Side-chain changes in a minibinder for FtsH

The target is the cell division protease FtsH from Deinococcus.

Target sequence: MREADRKVTAYHEVGHALAAQLLPHANRVAKLTVVPRGRAAGFMMPDADDRLHVTRPALEDMIAVALAGRAAEEVVYGEVTTGAQNDFQQATGLARRMVTEWGMSGRIGKVALATDEGNFLGGGPQALPMSEATAFAVDEEVSALMDRAYARVLALLGEHLGRVHEIVEVLMRRETLSGDEFSTLLAGGTLDGPPGAAGPAPAPLPV

Starting binder sequence: SPRRRRTADVDVPADDPPAERLLTIALGMLILAMQADDDGRDLDDIDWDVTIRPDGDNDVIRIVAERRQ

The two are predicted to dock like this:
């Protein structure tokens, strides 16, 4: 991987880590790396078959964290890589299809009522109300939430841009940062340990 | 493993209007889809399952994304 491509990756990963650390309902960062491992980031995303149990605000913050890599590329380079652009467009397109297909076909009502692992709902399955106006309203709200989430992470990155640059320089040298090392750097500290090791003092944050 | 299964449980107020429930479901599906895309696979290969169960003053919306082989 070329040095310039590694640096773009570093900003992308630091973008995720910054949002995850600073957003109130996001999960903390476990690790950041610029060493290629397919498309894997250094963030603590749920593994296959793991159950994610979240509140609605946590779900919204997770969306913001997911957009923060693309946002970091945009802030620093003024454009995004083809991979980041494609992933954002695919996610937005999927959300739109979910709203239109679920709203027009009645799938949400069928899926929500037909699952026999929940409580019996009486009177059999009932479709959710899915007028075209309701489906359109939900689609507009998803789009507005995506736009707000993106604007939040752009603002967050702008507020911390000097720190982002500094952390990227460290990540480029060390190739990997632990979550504790990232928190130390974000707080303005310095690292004295070997790459990937836990920092001397983890930064406790209220959750 | 030929299938990858991801699950999100989202707490919502039991008296949420239907439009808010649909929004919550759409957001949960979006998050799971974005997590599945990290594998570099086609998102069209995902089977979705959504259930809602009461839990006190809340309902729990369970969203399951299961990637086909």
């Amino acid at each position: 991987m070329r040095e310039a491509d590694r640096k773009v990756t570093a900003y992308h990963e630091v973008g995720h880590a910054l949002a995850a650390q600073l957003l109130p309902h996001a999960n903390r960062v476990a690790k950041l790396t610029v060493v290629p491992r397919g498309r894997a980031a250094g963030f603590m995303m749920p593994d296959a078959d793991d159950r994610l149990h979240v509140t609605r605000p946590a779900l919204e913050d997770m969306i913001a964290v997911a957009l923060a890599g693309r946002a970091a590329e945009e802030v620093v380079y003024g454009e995004v890589t083809t991979g980041a652009q494609n992933d954002f467009q695919q996610a937005t397109g999927l959300a739109r299809r979910m709203v239109t297909e679920w709203g027009m076909s009645g799938r949400i009502g069928k899926v929500a009522l037909a699952t026999d692992e929940g409580n019996f709902l009486g009177g059999g399955p009932q479709a959710l109300p899915m007028s075209e106006a309701t489906a359109f309203a939900v689609d507009e709200e998803v789009s507005a939430l995506m736009d707000r989430a993106y604007a939040r992470v752009l603002a967050l990155l702008g507020e911390h841009l000097g720190r982002v640059h500094e952390i990227v320089e460290v990540l480029m040298r060390r190739e990997t940062l632990s979550g504790d090392e990232f928190s130390t750097l974000l707080a303005g500290g310095t690292l004295d340990g070997p790459p990937g090791a836990a920092g001397p003092a983890p930064a406790p944050l209220p959750v | 493993s030929p299938r990858r299964r991801r699950t999100a449980d989202v707490d919502v107020p039991a008296d949420d209007p239907p439009a808010e429930r649909l929004l919550t479901i759409a957001l949960g599906m979006l998050i799971l889809a974005m997590q599945a895309d990290d594998d570099g696979r086609d998102l069209d290969d995902i089977d979705w399952d959504v259930t809602i169960r009461p839990d006190g003053d809340n309902d729990v919306i369970r969203i399951v994304a299961e990637r086909r082989q």

All structures and binding effects described here are predicted by computation, and none has been measured.

What happens with T51S, in the binder's second strand? The substitution is predicted to be tolerated, with no real gain, so the starting sequence remains the working design. Threonine only grazes target V111, and serine, a methyl group smaller, only grazes target A114. Neither side chain seems to contribute much to the interface.

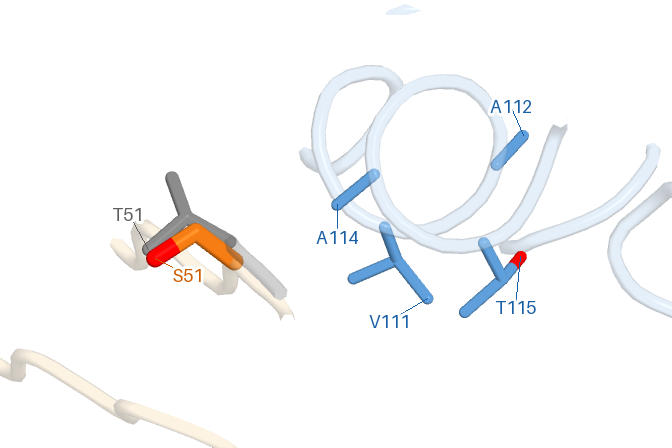
T51S, with the old side chain in gray, the new one in orange and target V111, A112, A114 and T115 in blue. The close-ups each come from a single predicted structure, whose polar contacts are dashed; the text goes by what most predictions agree on, which may be fewer bonds.

How does L23Q, in the binder's helix, fare? The modelled interaction gets weaker, and the candidate is set aside. The leucine rests against target R56, E141 and V142, where it can cover both the valine and the carbon stems of the charged residues. The glutamine version has no reliable pose to inspect, but a polar amide is probably a poor match for that surface.

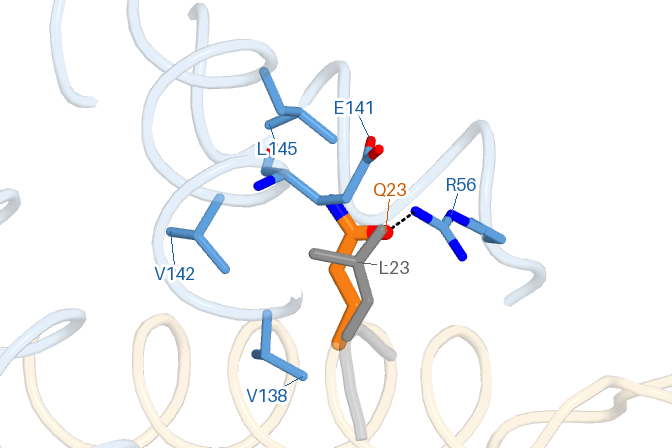
L23Q beside target R56, V138, E141, V142 and L145.

What about L27N/Q35I, further along the helix? This pair is predicted to be very damaging and is dropped. Binder L27 nestles among target R56, L59, I63 and L145, whereas binder Q35 just brushes target M45, L52 and M62. The candidate cannot be placed with confidence. Putting asparagine into a largely hydrophobic patch is the likelier problem, though the two substitutions are not tested separately.

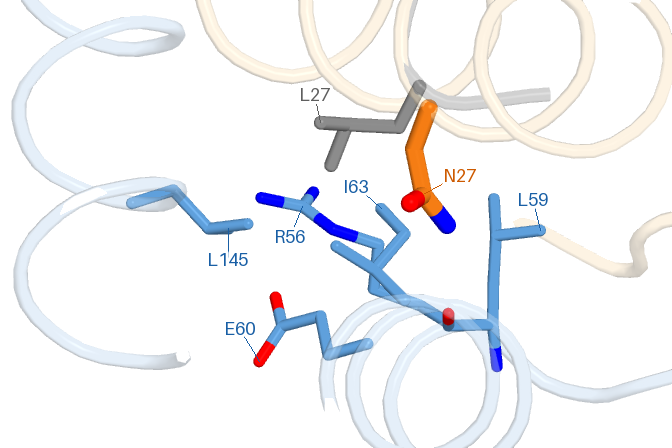
L27N, overlaid on the earlier design's pose, among target R56, L59, I63 and L145.

What does a charge reversal in the first strand, D11R, do? It is predicted to weaken binding, so the aspartate stays. Binder D11 hydrogen-bonds to target H53 and pairs its backbone with that of target V54. With arginine, no dependable pose emerges. A long, positive side chain that donates hydrogen bonds may be unable to stand in for a short acceptor beside the histidine.

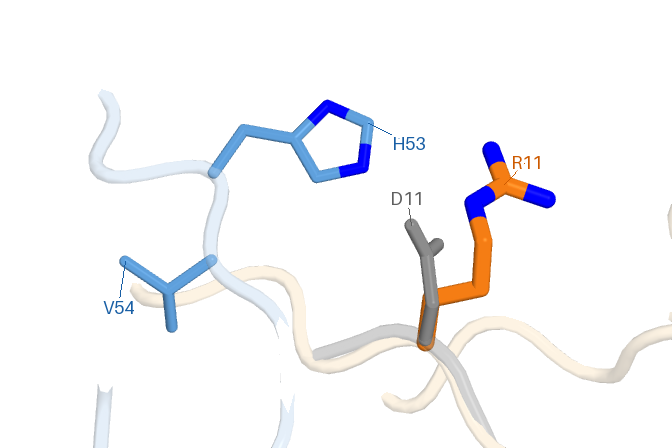
D11R, overlaid on the earlier design's pose, next to target H53 and V54.

Does it matter if a helix leucine becomes its isomer, as in L30I? The modelled interaction gets stronger, and this candidate becomes the working design. Isoleucine touches the same target residues as leucine did, A91, A95 and M146, while binder L22 picks up a contact with target V99. Branching closer to the backbone may let the helix settle more snugly, although the unchanged partners at position 30 offer no direct explanation.

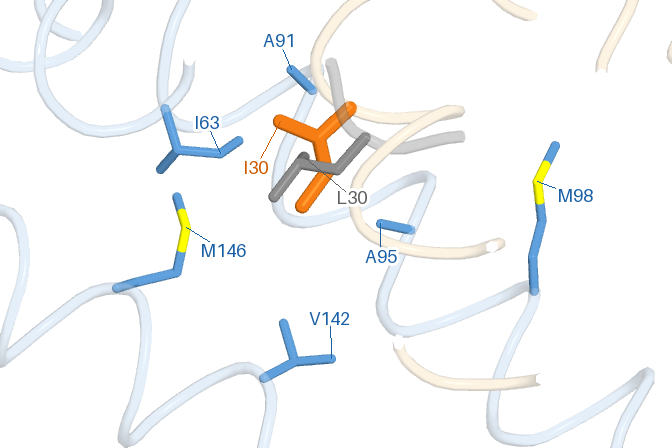
L30I amid target I63, A91, A95, M98, V142 and M146.

What comes of A8L/D38E, which alters both the first strand and the end of the helix? The pair is predicted to be advantageous, and both substitutions are carried forward. Alanine at binder position 8 touches target L52, and leucine extends that hydrophobic contact to V54. At position 38, aspartate only skims target R39, while the longer glutamate hydrogen-bonds to target H12 and H16, despite coming near the like charge of target E13.

Elsewhere, binder D16 gains a salt bridge to target R56, binder L23 and L27 lose their contact with that arginine, and binder D44 loses its salt bridge to target R97. Extra reach plausibly helps at both substituted positions, but the credit cannot be divided between them.

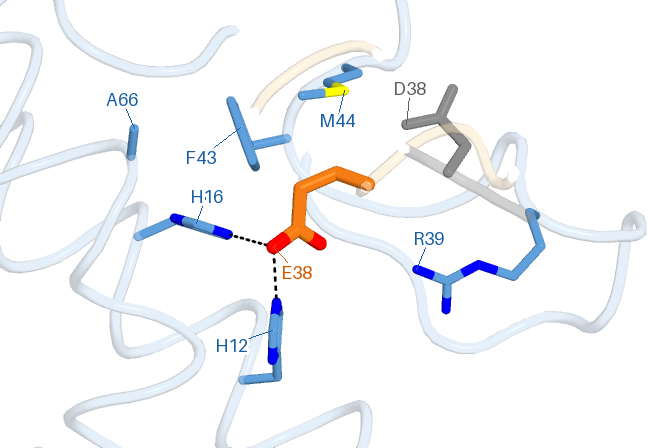
D38E, with the old binder overlaid on the new pose, near target H12, H16, R39 and F43.

How do two aromatic residues in the first strand, R6F/D11Y, affect things? The modelled interaction gets much weaker, and neither is kept. Tyrosine preserves the contacts that binder D11 made with target H53 and V54. Phenylalanine, however, gives up the salt bridge from binder R6 to target D50 and finds no lasting partner. The binder also shifts, and its T7 loses a backbone hydrogen bond to target D50. These losses point toward position 6, without clearing the tyrosine.

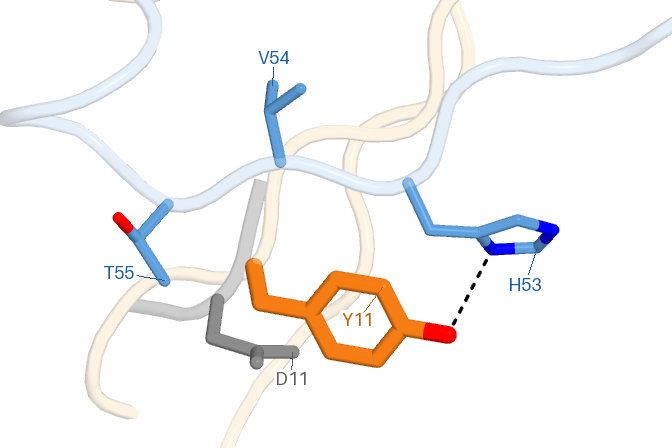
D11Y alongside target H53, V54 and T55.

And what of R6N/V50L, in the first and second strands? This candidate is predicted to weaken binding, leaving the working design unchanged. Asparagine lies against target M45 in place of the arginine's salt bridge to target D50, while leucine at binder position 50 meets target V111 just as valine did. The loss of that charge pair is again a reasonable suspect, though again a second substitution could share the blame.

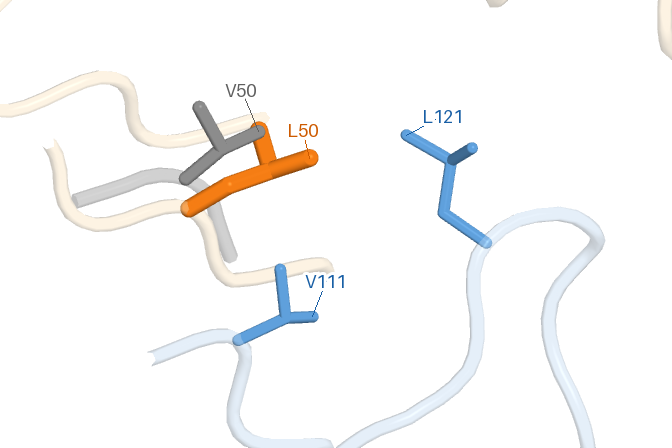
V50L with target V111 and L121.

What if L27R puts a charge in the middle of the helix? The substitution is predicted to be severely damaging and is discarded. In the working design, binder L27 sits against target L59 and L145, and the arginine version yields no trustworthy pose. Burying a charge among leucines is generally costly. Together with the earlier asparagine candidate, this suggests that the site needs a nonpolar side chain.

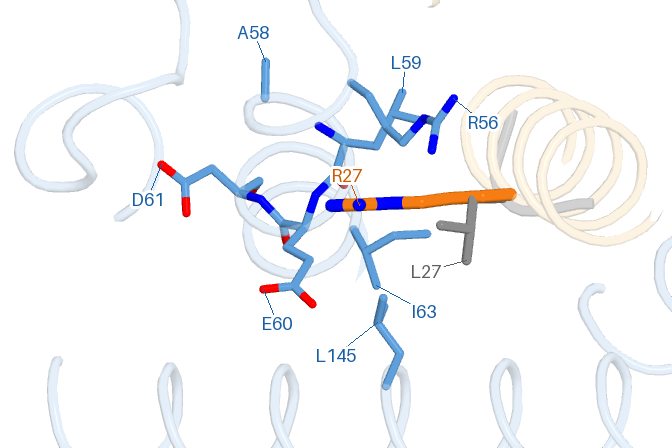
L27R, overlaid on the earlier design's pose, with target R56, L59, E60, I63 and L145.

What happens when T51S returns with a loop substitution, as R41V/T51S? The combination is predicted to strengthen binding, and both enter the working design. Neither arginine nor valine at binder position 41 holds a consistent target contact in this comparison, and position 51 merely trades a glancing touch on target A114 for one on A112. The contacts do not explain the gain. T51S alone made no difference earlier, which hints at a role for the valine, but that was in a different sequence background.

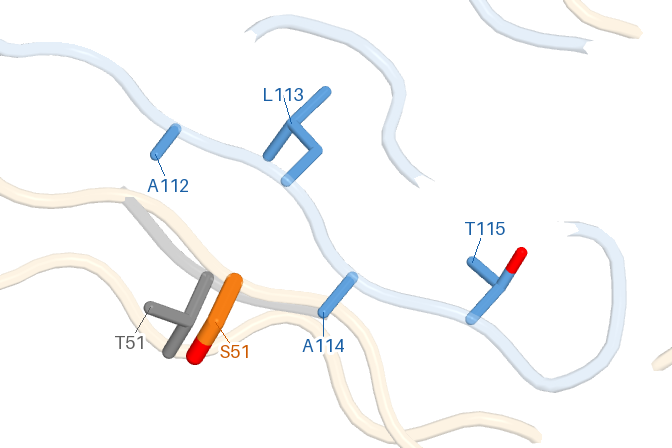
T51S near target A112, L113, A114 and T115.

How does the first strand respond to D9P? The modelled interaction gets far weaker, so the aspartate is retained. Binder D9 lies against target R51 and H53 and forms backbone hydrogen bonds with target L52 and V54. Proline keeps the H53 contact and the V54 bond but, lacking a backbone NH, cannot donate a hydrogen bond, and the link to L52 disappears. The pose moves, and binder T7 loses its own backbone bonds to target D50 and L52. The pairing between the binder and target strands appears to come partly unzipped.

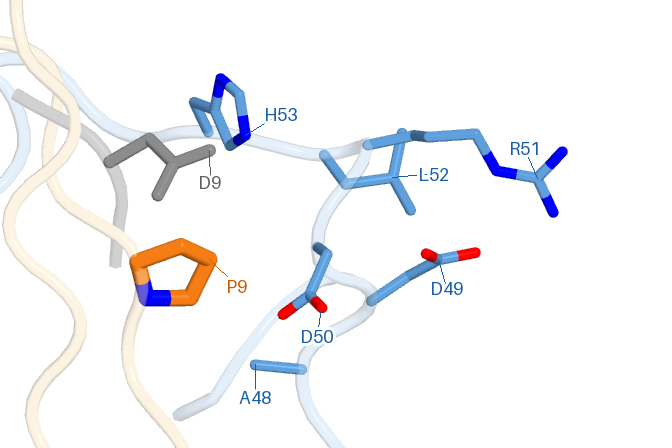
D9P beside the target stretch from A48 to H53.

What is the effect of R21K/D37A, at opposite ends of the helix? The pair is predicted to be damaging and is left behind. Binder R21 has only a faint contact with target T115, which lysine does not maintain. At position 37, both aspartate and alanine touch target D87. Removing an acid next to another acid might have been expected to help, so these contacts leave the result unexplained.

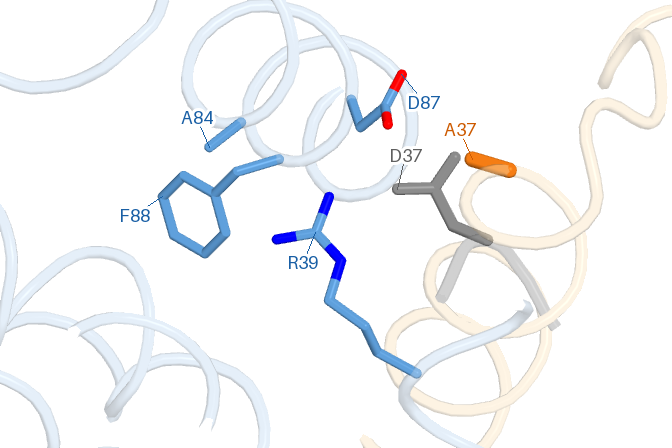
D37A with target R39, A84, D87 and F88.

What follows if E38L makes the end of the helix hydrophobic? Predicted binding weakens, and the glutamate stays. Leucine finds contacts with target R39 and F43 but forfeits the hydrogen bonds to target H12 and H16. Among other changes, binder M34 also loses touch with target L67. Since this substitution comes alone, it supports the idea that a polar group long enough to reach the histidines is worth more here than nonpolar packing.

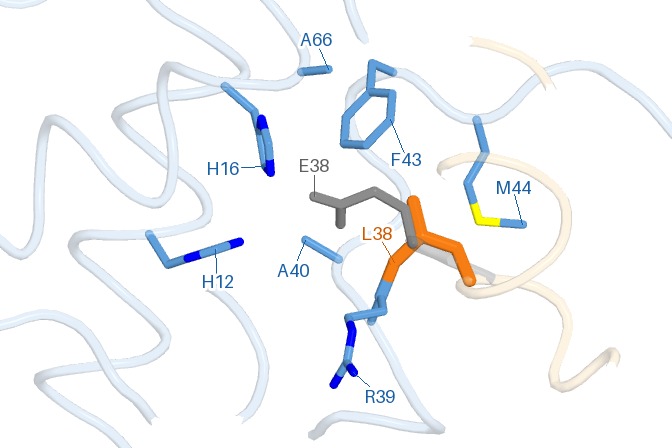
E38L among target H12, H16, R39 and F43.

Does R4K, in the loop near the binder's N terminus, change anything? It is predicted to be tolerated, but brings no clear benefit and is not adopted. Arginine has no stable partner in this comparison, whereas lysine leans on target F43 and M44. Other contacts come and go: binder M29 gains target W102, for example, while binder M34 loses target F88. These changes may simply offset one another.

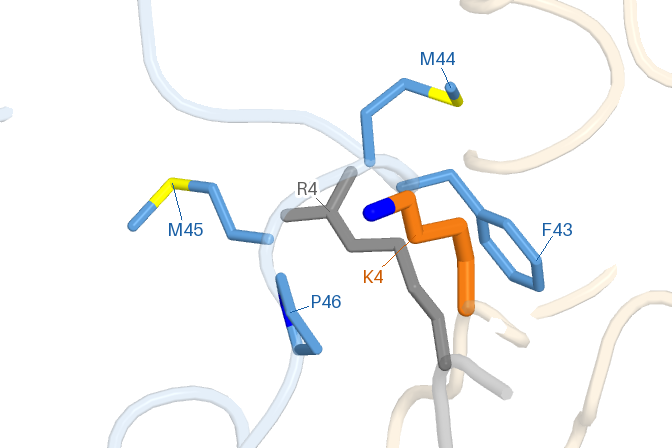
R4K next to target F43, M44, M45 and P46.

How does a much larger helix residue, I31W, fare? The modelled interaction gets stronger, and tryptophan joins the working design. Isoleucine contacts target L59, M62 and I63. Tryptophan keeps them all, reaches target L52 and adds a hydrogen bond to the backbone of target M62. Nearby, target R56 regains its contact with binder L23 and loses its salt bridge to binder D16. The indole ring probably suits this site because it offers both a broad hydrophobic face and an NH donor.

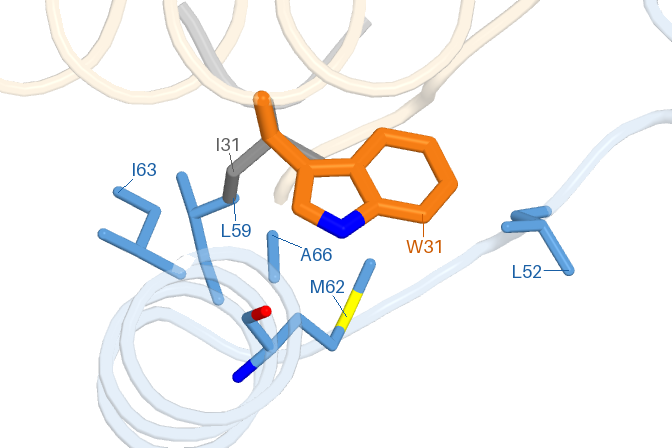
I31W amid target L52, L59, M62, I63 and A66.

What about exchanging one positive residue for another with R5K, at the start of the first strand? The modelled interaction is essentially unchanged, and the working design keeps its arginine. That side chain lightly brushes target D47, and lysine does the same to target D50. Binder V50 gains a contact with target W102 to no evident effect. Position 5 seems too peripheral for this swap to matter.

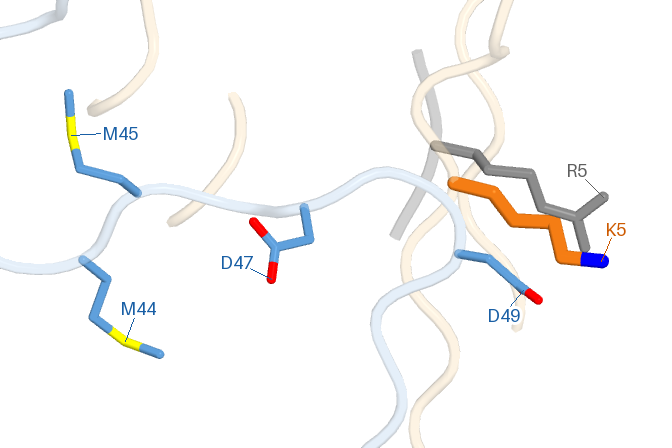
R5K near target M44, M45, D47 and D49.

The best design of the series carries A8L/L30I/I31W/D38E/R41V/T51S. It is predicted to bind far better than the starting design, and its interface is modelled with confidence.

Final binder sequence: SPRRRRTLDVDVPADDPPAERLLTIALGMIWLAMQADEDGVDLDDIDWDVSIRPDGDNDVIRIVAERRQ

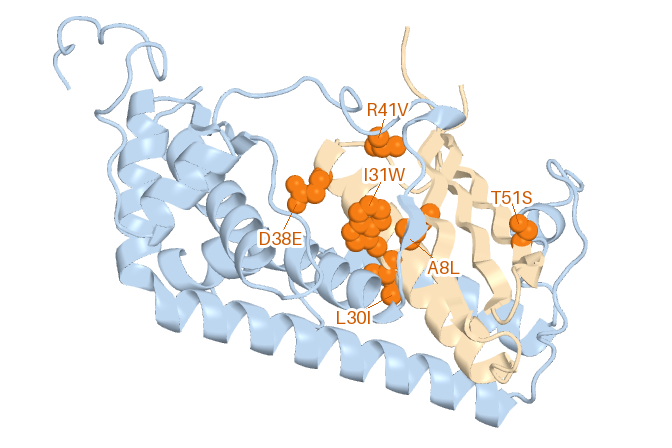
The whole final complex, with the target in pale blue, the binder in pale orange and the side chains that differ from the start as orange spheres.

For this target, the predictions favor a binder helix with a well-fitted hydrophobic face. Leucines at binder positions 23 and 27 cover the region around target R56, L59, V142 and L145. Isoleucine is preferred to leucine at position 30, near target M146, and tryptophan to isoleucine at position 31, where it can both pack and bond to the backbone of target M62. At the end of the helix the preference turns polar, with glutamate at position 38 reaching target H12 and H16.

The predictions also favor a strand, binder positions 7 to 11, whose backbone pairs with target L52 and V54. Leucine at position 8 and aspartate at position 11 suit it, and arginine at position 6 looks worth keeping, although the evidence for positions 6 and 8 comes only from paired substitutions. Conservative swaps at positions 4, 5 and 51 matter little on their own. The changes to avoid are proline within the pairing strand, polar or charged side chains at positions 23 and 27, arginine at position 11, and a hydrophobic replacement for the glutamate at position 38.